Designing a nanobody against the catalytic domain of Escherichia coli ErfK/SrfK, a probable L,D-transpeptidase

Target sequence: KGIVVNVAEMRLYYYPPDSNTVEVFPIGIGQAGRETPRNWVTTVERKQEAPTWTPTPNTRREYAKRGESLPAFVPAGPDNPMGLYAIYIGRLYAIHGTNANFGIGLRVSQGCIRLRNDDIKYLFDNVPVGTRVQII

Starting nanobody sequence: EVQLLESGGGEVQPGGSLRLSCAASGFTFSSKFMSWYRQAPGKQREWVSTISDGGITAYAESVKGRFTISRDNAKNTLYLQMSSLRAEDTAVYYCATSRRERGGGYPPGLLYWGQGTLVTVKP

Modelled complex:
């Protein structure tokens, strides 16, 4: 059945295709003023080890209001807030890890879904491109 | 004072192997993500690999399957096992970690760097 993200519960459910089991993972929604679209069905579009991050102009403006200057591009590395793995699900949304040094959570757009690094690694290794994702 | 001391570089034939080490001191090694970067002549420094405090690894596409990052927390040492080396792997290799002990945020923290160790893959 794929992945179901329950935003109200702050949980991600993975239903492996060859099993009657479900895997449950805690998640975070770490972006200011934005929420993940509800009642949205999409698919895993691509997966990226060592993701980069390109903050949107809107995100950069929000940080500038607080006196902080975000760069236009953040390369892969230990301080990248996307962490070590990302699963892209369309419309610039992603399920991704974290750097170990959490601060203000920032995402490429709205409503990015954060998992612990162990959990995103597990999903990355087991969830194929094309897997159905439902956000509720 | 944070110190990162790389060693193990040298000359190698194409297809050869080397193991780099980075001796770390001055911080709680086991709680930090540790990374390798490299800089080839005339190019910008580029990320190679990272290992998390919990042992989760990630690699740049150009080295995936050929390089293995590892750590020994008892010895405060980071390693990079390089195999199937190619001419394009010629670079100074740097060990790096974040200046922040915990919590990142934006903008990203500054990195501590070692002095580097030179790896030359003969043409």
């Amino acid at each position: 059945k794929g992945i179901v993200v329950n935003v109200a519960e702050m949980r991600l459910y993975y239903y492996p295709p060859d099993s009657n089991t479900v895997e449950v993972f805690p998640i975070g929604i770490g972006q200011a003023g934005r929420e993940t679209p509800r009642n949205w069905v999409t698919t895993v579009e691509r997966k990226q080890e060592a993701p980069t991050w390109t903050p949107t102009p809107n995100t950069r403006r929000e940080y500038a209001k607080r006196g902080e200057s975000l760069p236009a591009f953040v390369p892969a590395g230990p301080d990248n807030p996307m962490g070590l793995y990302a699963i892209y699900i369309g419309r610039l949304y992603a399920i991704h890890g974290t750097n170990a040094n959490f601060g203000i959570g920032l995402r490429v757009s709205q409503g990015c879904i954060r998992l612990r690094n162990d959990d995103i690694k597990y999903l990355f290794d087991n969830v194929p491109v094309g897997t159905r994702v439902q956000i509720i | 004072e944070v110190q990162l001391l790389e060693s193990g570089g040298g000359e190698v034939q194409p297809g050869g192997s080397l193991r780099l080490s980075c001796a770390a001191s001055g911080f709680t090694f086991s709680s930090k993500f540790m990374s390798w970067y490299r800089q080839a002549p005339g190019k910008q420094r580029e990320w190679v690999s990272t290992i998390s405090d919990g042992g989760i690894t990630a690699y740049a596409e150009s080295v995936k399957g050929r390089f293995t990052i590892s750590r020994d927390n008892a010895k405060n040492t980071l390693y990079l096992q390089m195999s199937s080396l190619r001419a394009e792997d010629t670079a100074v290799y740097y060990c790096a970690t974040s200046r922040r002990e915990r919590g990142g945020g934006y903008p990203p923290g500054l990195l501590y760097w070692g002095q580097g160790t030179l790896v030359t893959v003969k043409p």

The target site consists mostly of loops, including Ala76 to Pro81, Leu84 and Asn99, along with strand residues Glu49 and Tyr85 and helix residues Tyr63, Asp118 and Lys121. The nanobody meets it with its framework and all three binding loops, CDR1 to CDR3.

All structures here are predicted, and the binding outcomes are computed from them rather than measured. Numbering is sequential along each chain and follows no antibody scheme. Mutations are always in the binder, and each mutant is made from and compared with the baseline, the best design so far.

Problem. Binder Phe33 touches target Asn99, Ala58 touches target Glu49 and Leu84, and Pro108 touches target Val74 and Asp79; binder Arg102 has no stable partner. In the model, does Phe33Lys + Ala58Ile + Arg102Asn + Pro108Val tighten or loosen the complex?

Solution. It loosens the modelled complex. No reliable pose emerges, and no single mutation can be blamed.

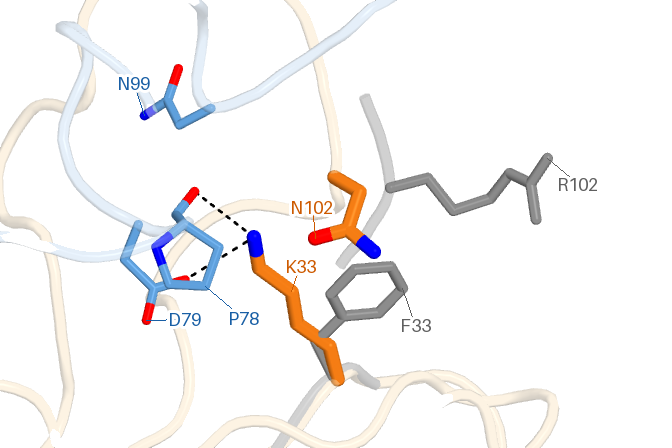
Phe33Lys and Arg102Asn near target Pro78, Asp79 and Asn99, with old side chains gray, new ones orange and target residues blue. Only one of the repeated predictions is pictured each time, with dashes for its possible hydrogen bonds; the text goes by what most predictions agree on, which may be fewer bonds.

Problem. Phe33, in CDR1, rests against target Asn99. How does predicted affinity change with Phe33Tyr?

Solution. Predicted affinity holds steady. The tyrosine hydrogen-bonds to target Asn117, perhaps only making up for the bonds to water that this displaces.

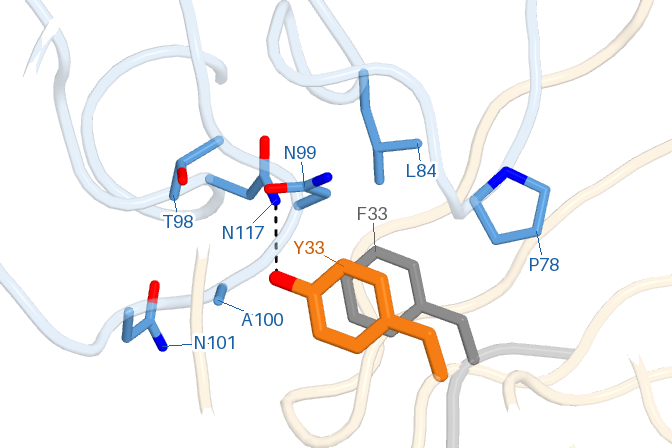
Phe33Tyr near target Pro78, Leu84, Asn99 and Asn117.

Problem. Gly105, in CDR3, makes no lasting target contact. If Gly105His were built, would it beat the baseline?

Solution. Probably not; it is predicted to fall short. Its placement is uncertain, but the loop may need glycine's small size or flexibility here.

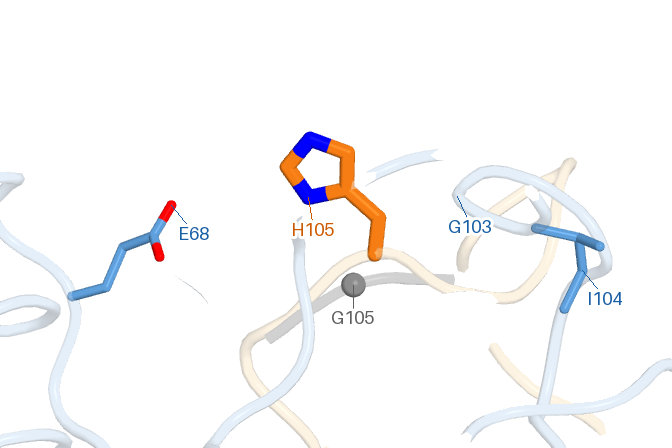
Gly105His near target Glu68, Gly103 and Ile104.

Problem. Binder Phe33 meets target Asn99. In CDR2, Thr50, Ile56 and Ala58 surround target Leu84, with Ile56 also reaching target Asp118 and Lys121, and Ala58 target Glu49. Phe33Glu + Thr50Ile + Ile56Val + Ala58Asn: keep or toss?

Solution. Toss; predicted binding worsens, with no dependable pose. Disturbed packing around the target leucine is one possible cause.

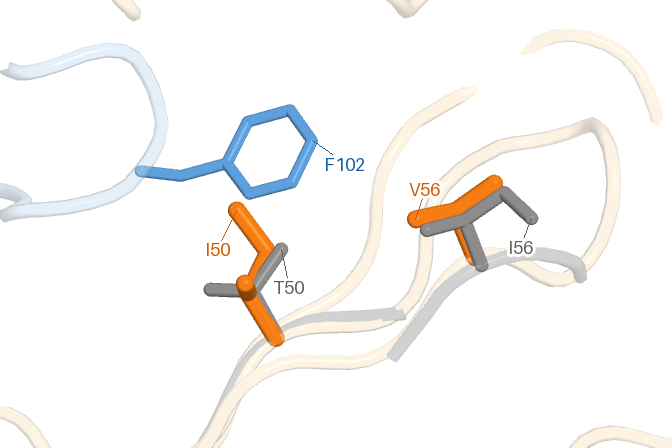
Ile56Val and Thr50Ile with target Phe102.

Problem. Pro108, in CDR3, lies against target Val74 and Asp79. Is Pro108His expected to improve, impair or maintain binding?

Solution. It probably impairs predicted binding, though both the outcome and the pose are uncertain. Proline's rigid ring may help shape the loop.

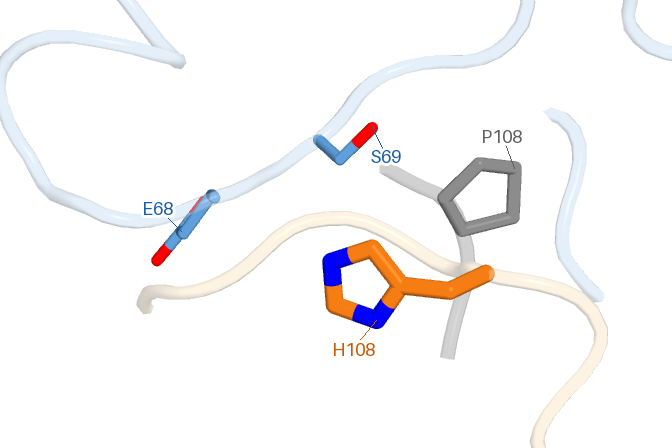
Pro108His near target Glu68 and Ser69.

Problem. Ser52, in CDR2, just grazes target Leu84. Does Ser52Phe tighten or loosen the modelled complex?

Solution. The modelled complex loosens and has no clear arrangement. A phenyl ring may be too bulky for the space serine occupies.

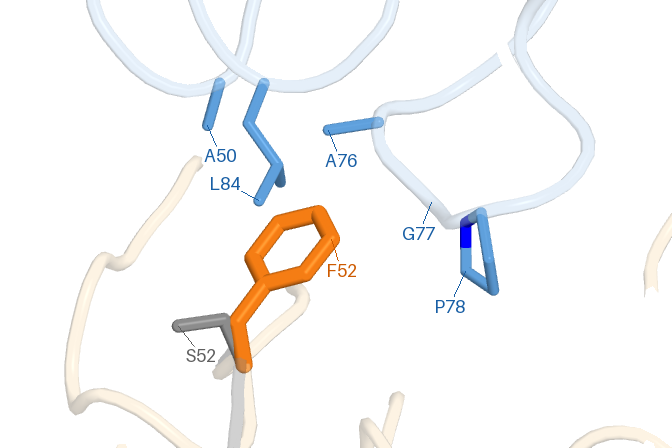
Ser52Phe near target Ala50, Ala76, Pro78 and Leu84.

Problem. Tyr106, in CDR3, contacts target Trp53, Tyr63, Leu70 and Pro81. What does Tyr106Pro do to predicted affinity?

Solution. Predicted affinity stays about level. Proline keeps most of these partners, exchanging target Leu70 for Gln110, while binder Asp53 gains a hydrogen bond to target Asn101. An aromatic ring seems dispensable at this position.

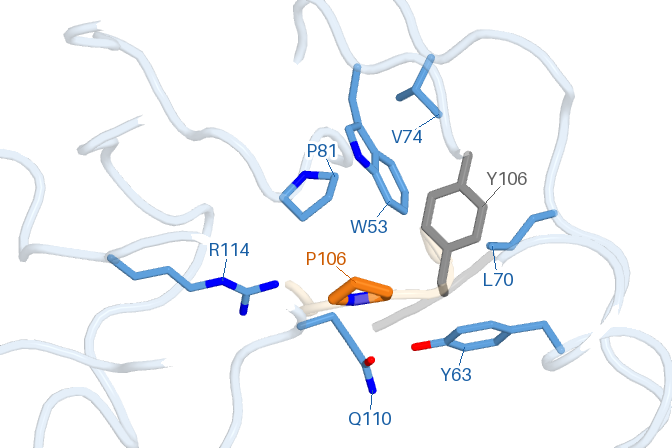
Tyr106Pro near target Trp53, Tyr63, Pro81 and Gln110.

Problem. Binder Ser52 brushes target Leu84, Gly104 brushes target Asn99 and Phe102, and Pro108 rests on target Val74 and Asp79; binder Arg102 lacks a steady contact. Would Ser52Glu + Arg102Ser + Gly104Phe + Pro108His, if built, outdo the baseline?

Solution. Probably not; its computed binding is weaker and its pose unresolved. Pro108His is already suspect, but any of the mutations could contribute.

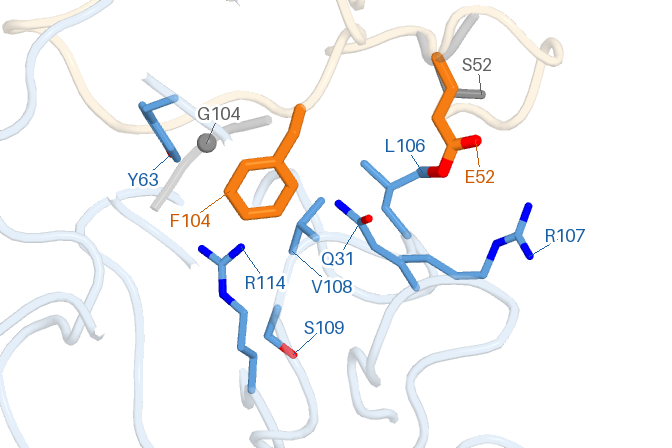
Gly104Phe and Ser52Glu with target residues including Tyr63, Arg107, Val108 and Arg114.

Problem. Binder Tyr106 still lies against target Trp53, Tyr63, Leu70 and Pro81. Tyr106Gly: keep or toss?

Solution. Keep; predicted binding improves, and this mutant becomes the baseline. Glycine holds no steady contact, and binder Ile56 loses target Lys121, but binder Pro108 gains target Leu70 and Phe102. Glycine may let CDR3 settle in a way that neither tyrosine nor proline allows.

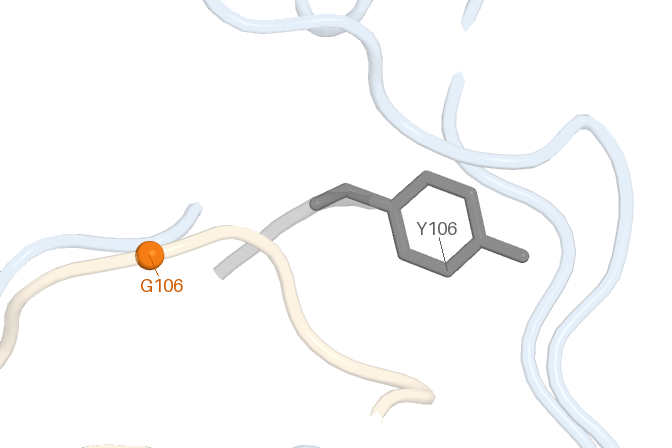
Tyr106Gly, with no target residue near enough to draw.

Problem. Gly104, in CDR3, now skims target Asn101. Is Gly104Met likely to improve, impair or maintain binding?

Solution. It is predicted to maintain binding. Methionine finds no stable partner, which may explain its lack of effect.

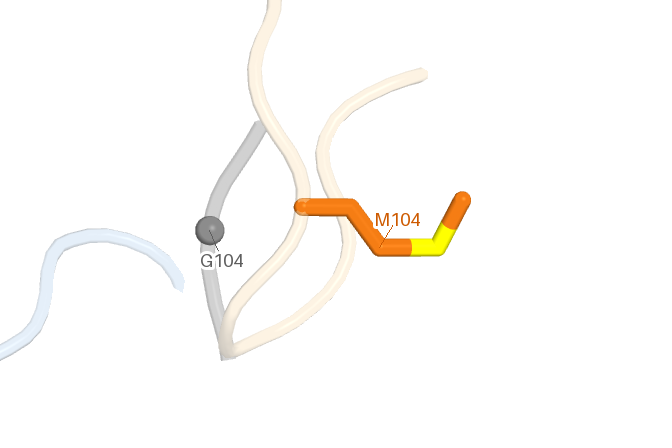
Gly104Met, with no target residue within drawing range.

Problem. Gly54, in CDR2, has no regular contact with the target. In the model, does Gly54Glu tighten or loosen the complex?

Solution. It tightens the modelled complex and joins the baseline. The contacts do not explain why, since the glutamate has no steady partner either. Binder Ile56 regains target Lys121, but that also happens with Gly104Met, to no benefit.

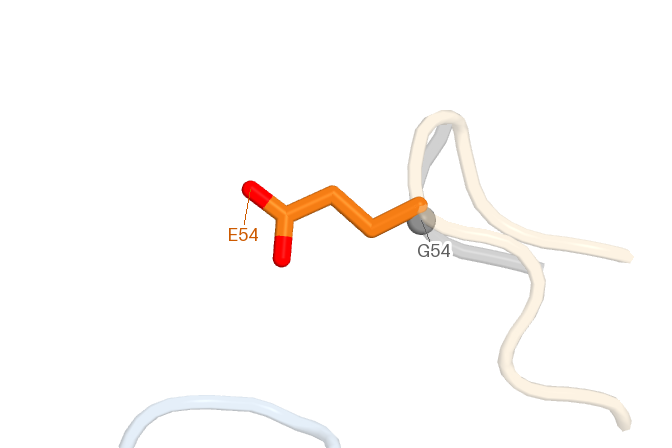
Gly54Glu, with no target residue close enough to show.

Problem. Pro107, in CDR3, lightly touches target Ser69 and Asp79. How does predicted affinity respond to Pro107Tyr?

Solution. Predicted affinity falls sharply. Tyrosine reaches target Ser69, Leu70 and Pro71, but binder Tyr37 loses its hydrogen bond to the backbone of target Ala76, and binder Glu54 approaches the like-charged target Asp118. Such costs elsewhere may outweigh the new packing.

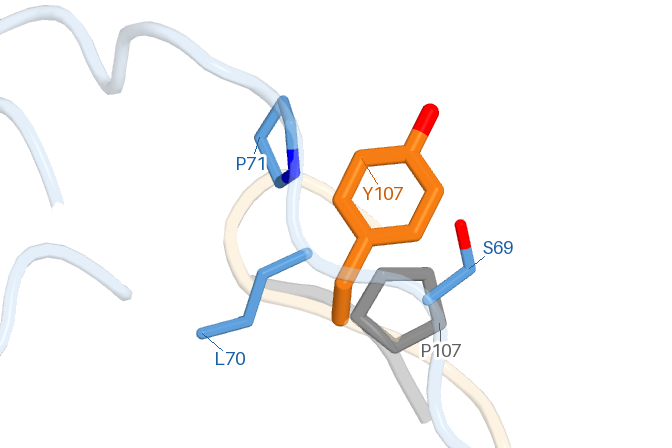
Pro107Tyr beside target Ser69, Leu70 and Pro71.

Problem. Binder Phe33 now contacts target Pro78, Leu84 and Asn99, and Ala58 contacts target Glu49 and Leu84. In CDR3, Arg100 meets target Phe102 and Leu111 meets target Pro78. If built, would Phe33Ser + Ala58Phe + Arg100Tyr + Leu111Ala beat the baseline?

Solution. Probably not; it is predicted to fall far short. The binder shifts, and its Ser33 and Tyr100 have no lasting contacts. Phe58 reaches target Leu84, Asn117, Asp118 and Lys121, and Ala111 touches target Pro78 and Asp79. Redistributing so much bulk may spoil the fit.

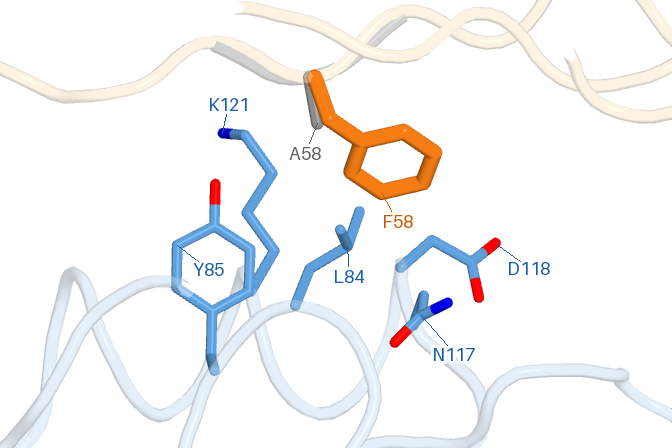
Ala58Phe near target Leu84, Tyr85, Asn117, Asp118 and Lys121.

Problem. Binder Phe33 sits against target Pro78, Leu84 and Asn99. Phe33Ile: keep or toss?

Solution. Either; predicted binding is about the same, so the baseline stays. Isoleucine retains target Pro78 and Asn99, suggesting that a branched hydrophobic side chain can stand in for the ring.

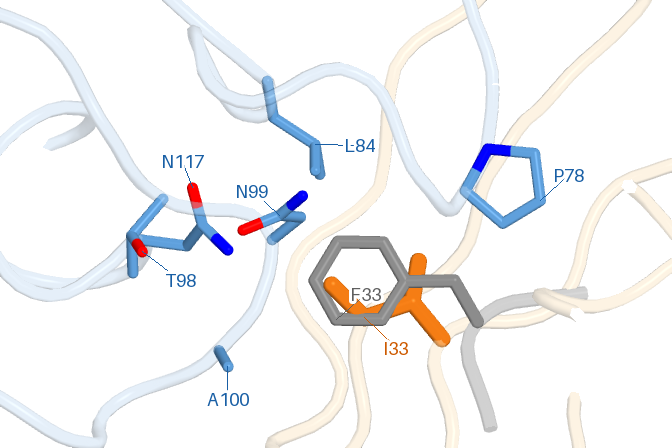
Phe33Ile near target Pro78, Leu84 and Asn99.

Problem. Binder Phe33 and Ala58 flank target Leu84, Arg100 touches target Phe102, and Pro108 contacts target Leu70, Pro71, Val74 and Phe102. Should Phe33Ile + Ala58Val + Arg100Trp + Pro108Ser improve, impair or maintain binding?

Solution. It greatly impairs predicted binding. In a shifted pose, Ile33 holds target Pro78 and Asn99, Val58 adds target Ala50 and Tyr85, Trp100 keeps target Phe102, and Ser108 hydrogen-bonds to target Asp79. Losing proline's nonpolar packing may be costly, though this mutant does not isolate it.

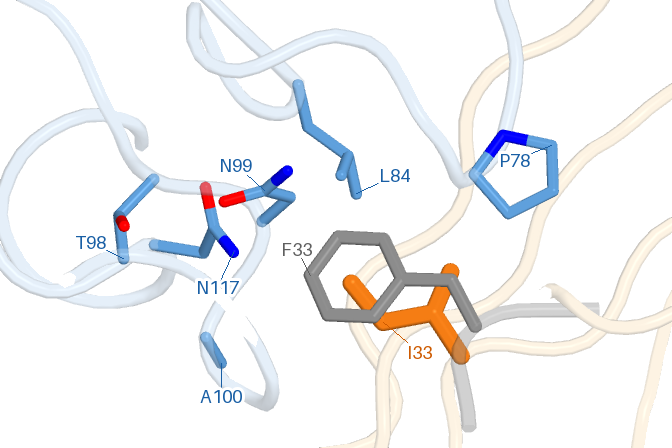
Phe33Ile in the combined mutant, near target Pro78, Leu84 and Asn99.

Problem. Binder Phe33 touches target Pro78, Leu84 and Asn99, and Ala58 touches target Glu49 and Leu84. In CDR3, Glu101 grazes target Asn101, and Pro107 grazes target Ser69 and Asp79. Does Phe33Ile + Ala58Val + Glu101Pro + Pro107Tyr tighten or loosen the modelled complex?

Solution. It tightens the modelled complex, and all four mutations enter the baseline. The pose shifts. Tyr107 lies against target Trp53, Tyr63, Leu70, Pro71, Val74 and Asp79, and its backbone hydrogen-bonds to that Tyr63. Pro101 meets target Asn99 and Ala100, Ile33 holds target Pro78 and Asn99, and Val58 covers target Glu49, Ala50, Leu84 and Tyr85. Binder Thr57 and Tyr59 lose their backbone hydrogen bonds to the target.

Since Pro107Tyr alone does badly, its companions may help seat the ring in this largely hydrophobic patch. The credit belongs to the combination.

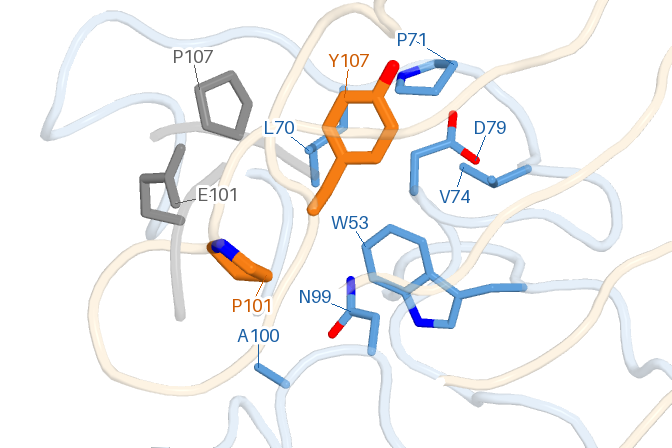
Pro107Tyr and Glu101Pro near target Trp53, Leu70, Val74, Asn99 and Ala100.

Problem. In CDR3, Arg100 contacts target Phe102, Pro101 contacts target Asn99 and Ala100, and Leu111 contacts target Pro78 and Asp79; binder Gly103 skims target Phe102 and Val108. What happens to predicted affinity with Arg100Trp + Pro101Asp + Gly103Leu + Leu111Pro?

Solution. Predicted affinity drops steeply. Asp101 forms a salt bridge with target Arg66, Leu103 meets target Tyr63 and Arg66, and Trp100 moves to target Ala100. However, Pro111 loses target Pro78, and in the altered pose binder Asp53 and Glu54 lose their hydrogen bonds to target Asn101. Reshaping CDR3 may pull CDR2 out of place.

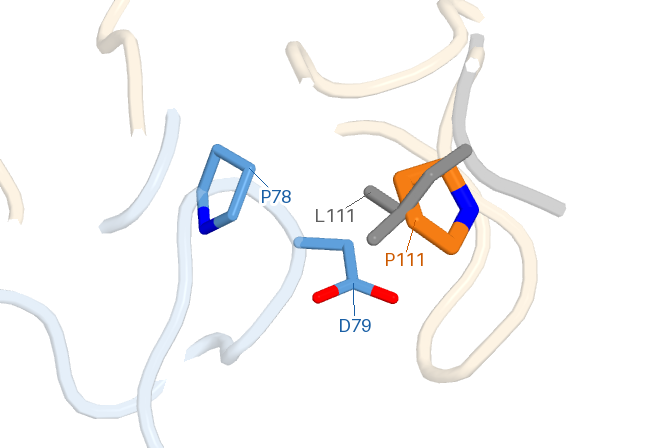
Leu111Pro beside target Pro78 and Asp79.

Problem. Binder Glu54 now forms a salt bridge with target Arg116, hydrogen-bonds to target Asn101 and the Asn117 backbone, and lies against target Asp118. Would Glu54Gly, if built, beat the baseline?

Solution. Probably not; they are predicted to be even, so Glu54 stays. Glycine gives up these contacts, but relief from repulsion by target Asp118 may offset the loss.

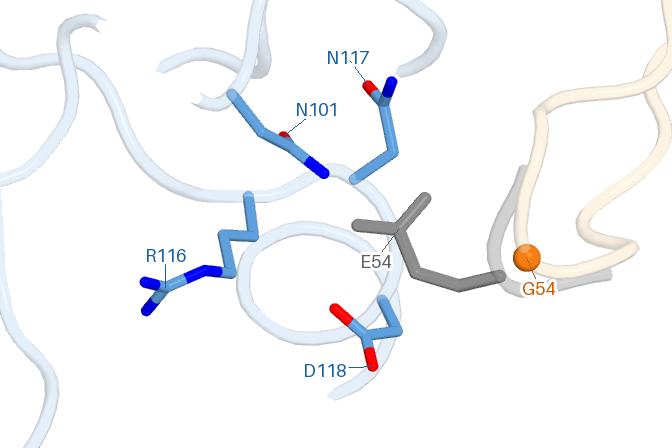
Glu54Gly near target Asn101, Arg116, Asn117 and Asp118.

Problem. Binder Glu54 has those same partners, and Gly104 brushes target residues including Phe102 and Arg114. Binder Tyr107 occupies the patch around target Trp53, and Leu111 rests on target Pro78 and Asp79. Glu54Tyr + Gly104Asp + Tyr107Ile + Leu111Tyr: keep or toss?

Solution. Toss; predicted binding is far worse, and the binder cannot be placed reliably. Removing the Tyr107 ring is a plausible cause, but its effect cannot be separated from the others.

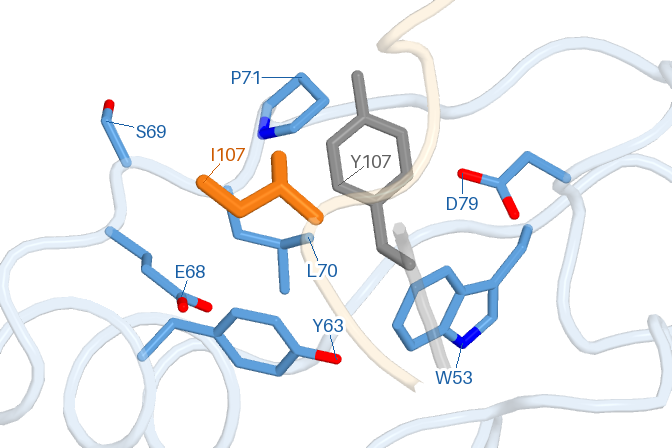
Tyr107Ile near target Trp53, Tyr63, Leu70, Pro71 and Asp79.

The best design carries Phe33Ile + Gly54Glu + Ala58Val + Glu101Pro + Tyr106Gly + Pro107Tyr. It is predicted to bind far better than the starting nanobody, with moderate confidence in its modelled interface.

Final sequence: EVQLLESGGGEVQPGGSLRLSCAASGFTFSSKIMSWYRQAPGKQREWVSTISDEGITVYAESVKGRFTISRDNAKNTLYLQMSSLRAEDTAVYYCATSRRPRGGGGYPGLLYWGQGTLVTVKP

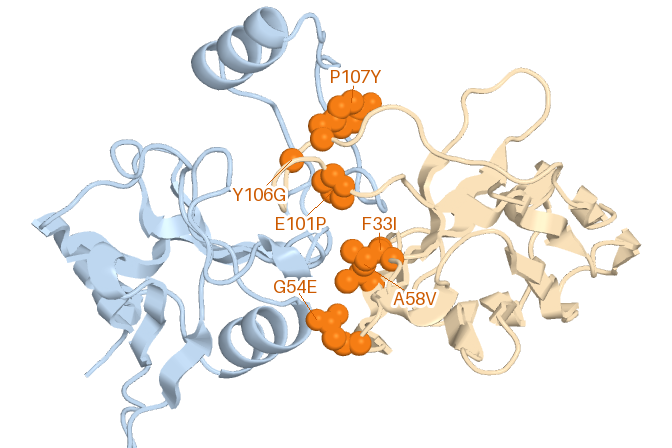
The final complex, with the target pale blue, the binder pale orange and the side chains that differ from the start as orange spheres.

The predictions favor a binder that covers target Pro78 and Leu84 with mostly nonpolar side chains: binder Ile33, Tyr37 and Leu111 on the proline, and Ile56 and Val58 on the leucine. Position 33 accepts phenylalanine, tyrosine or isoleucine. From the framework, Trp47 adds packing against target Ala50 and Ala76, and Lys64 pairs with target Glu49. Binder Asp53 and Glu54 supply polar contacts around target Asn101, although Glu54 is dispensable in the final setting.

In CDR3, the predictions favor a flexible Gly106 and an aromatic Tyr107 in the patch formed by target Trp53, Tyr63 and Leu70. That tyrosine is favored together with Ile33, Val58 and Pro101, and disfavored when introduced alone. The models argue against bulky rings at binder Ser52 and Gly105, and probably against replacing Pro108. They also discourage gaining a local contact at the cost of established ones elsewhere in the interface.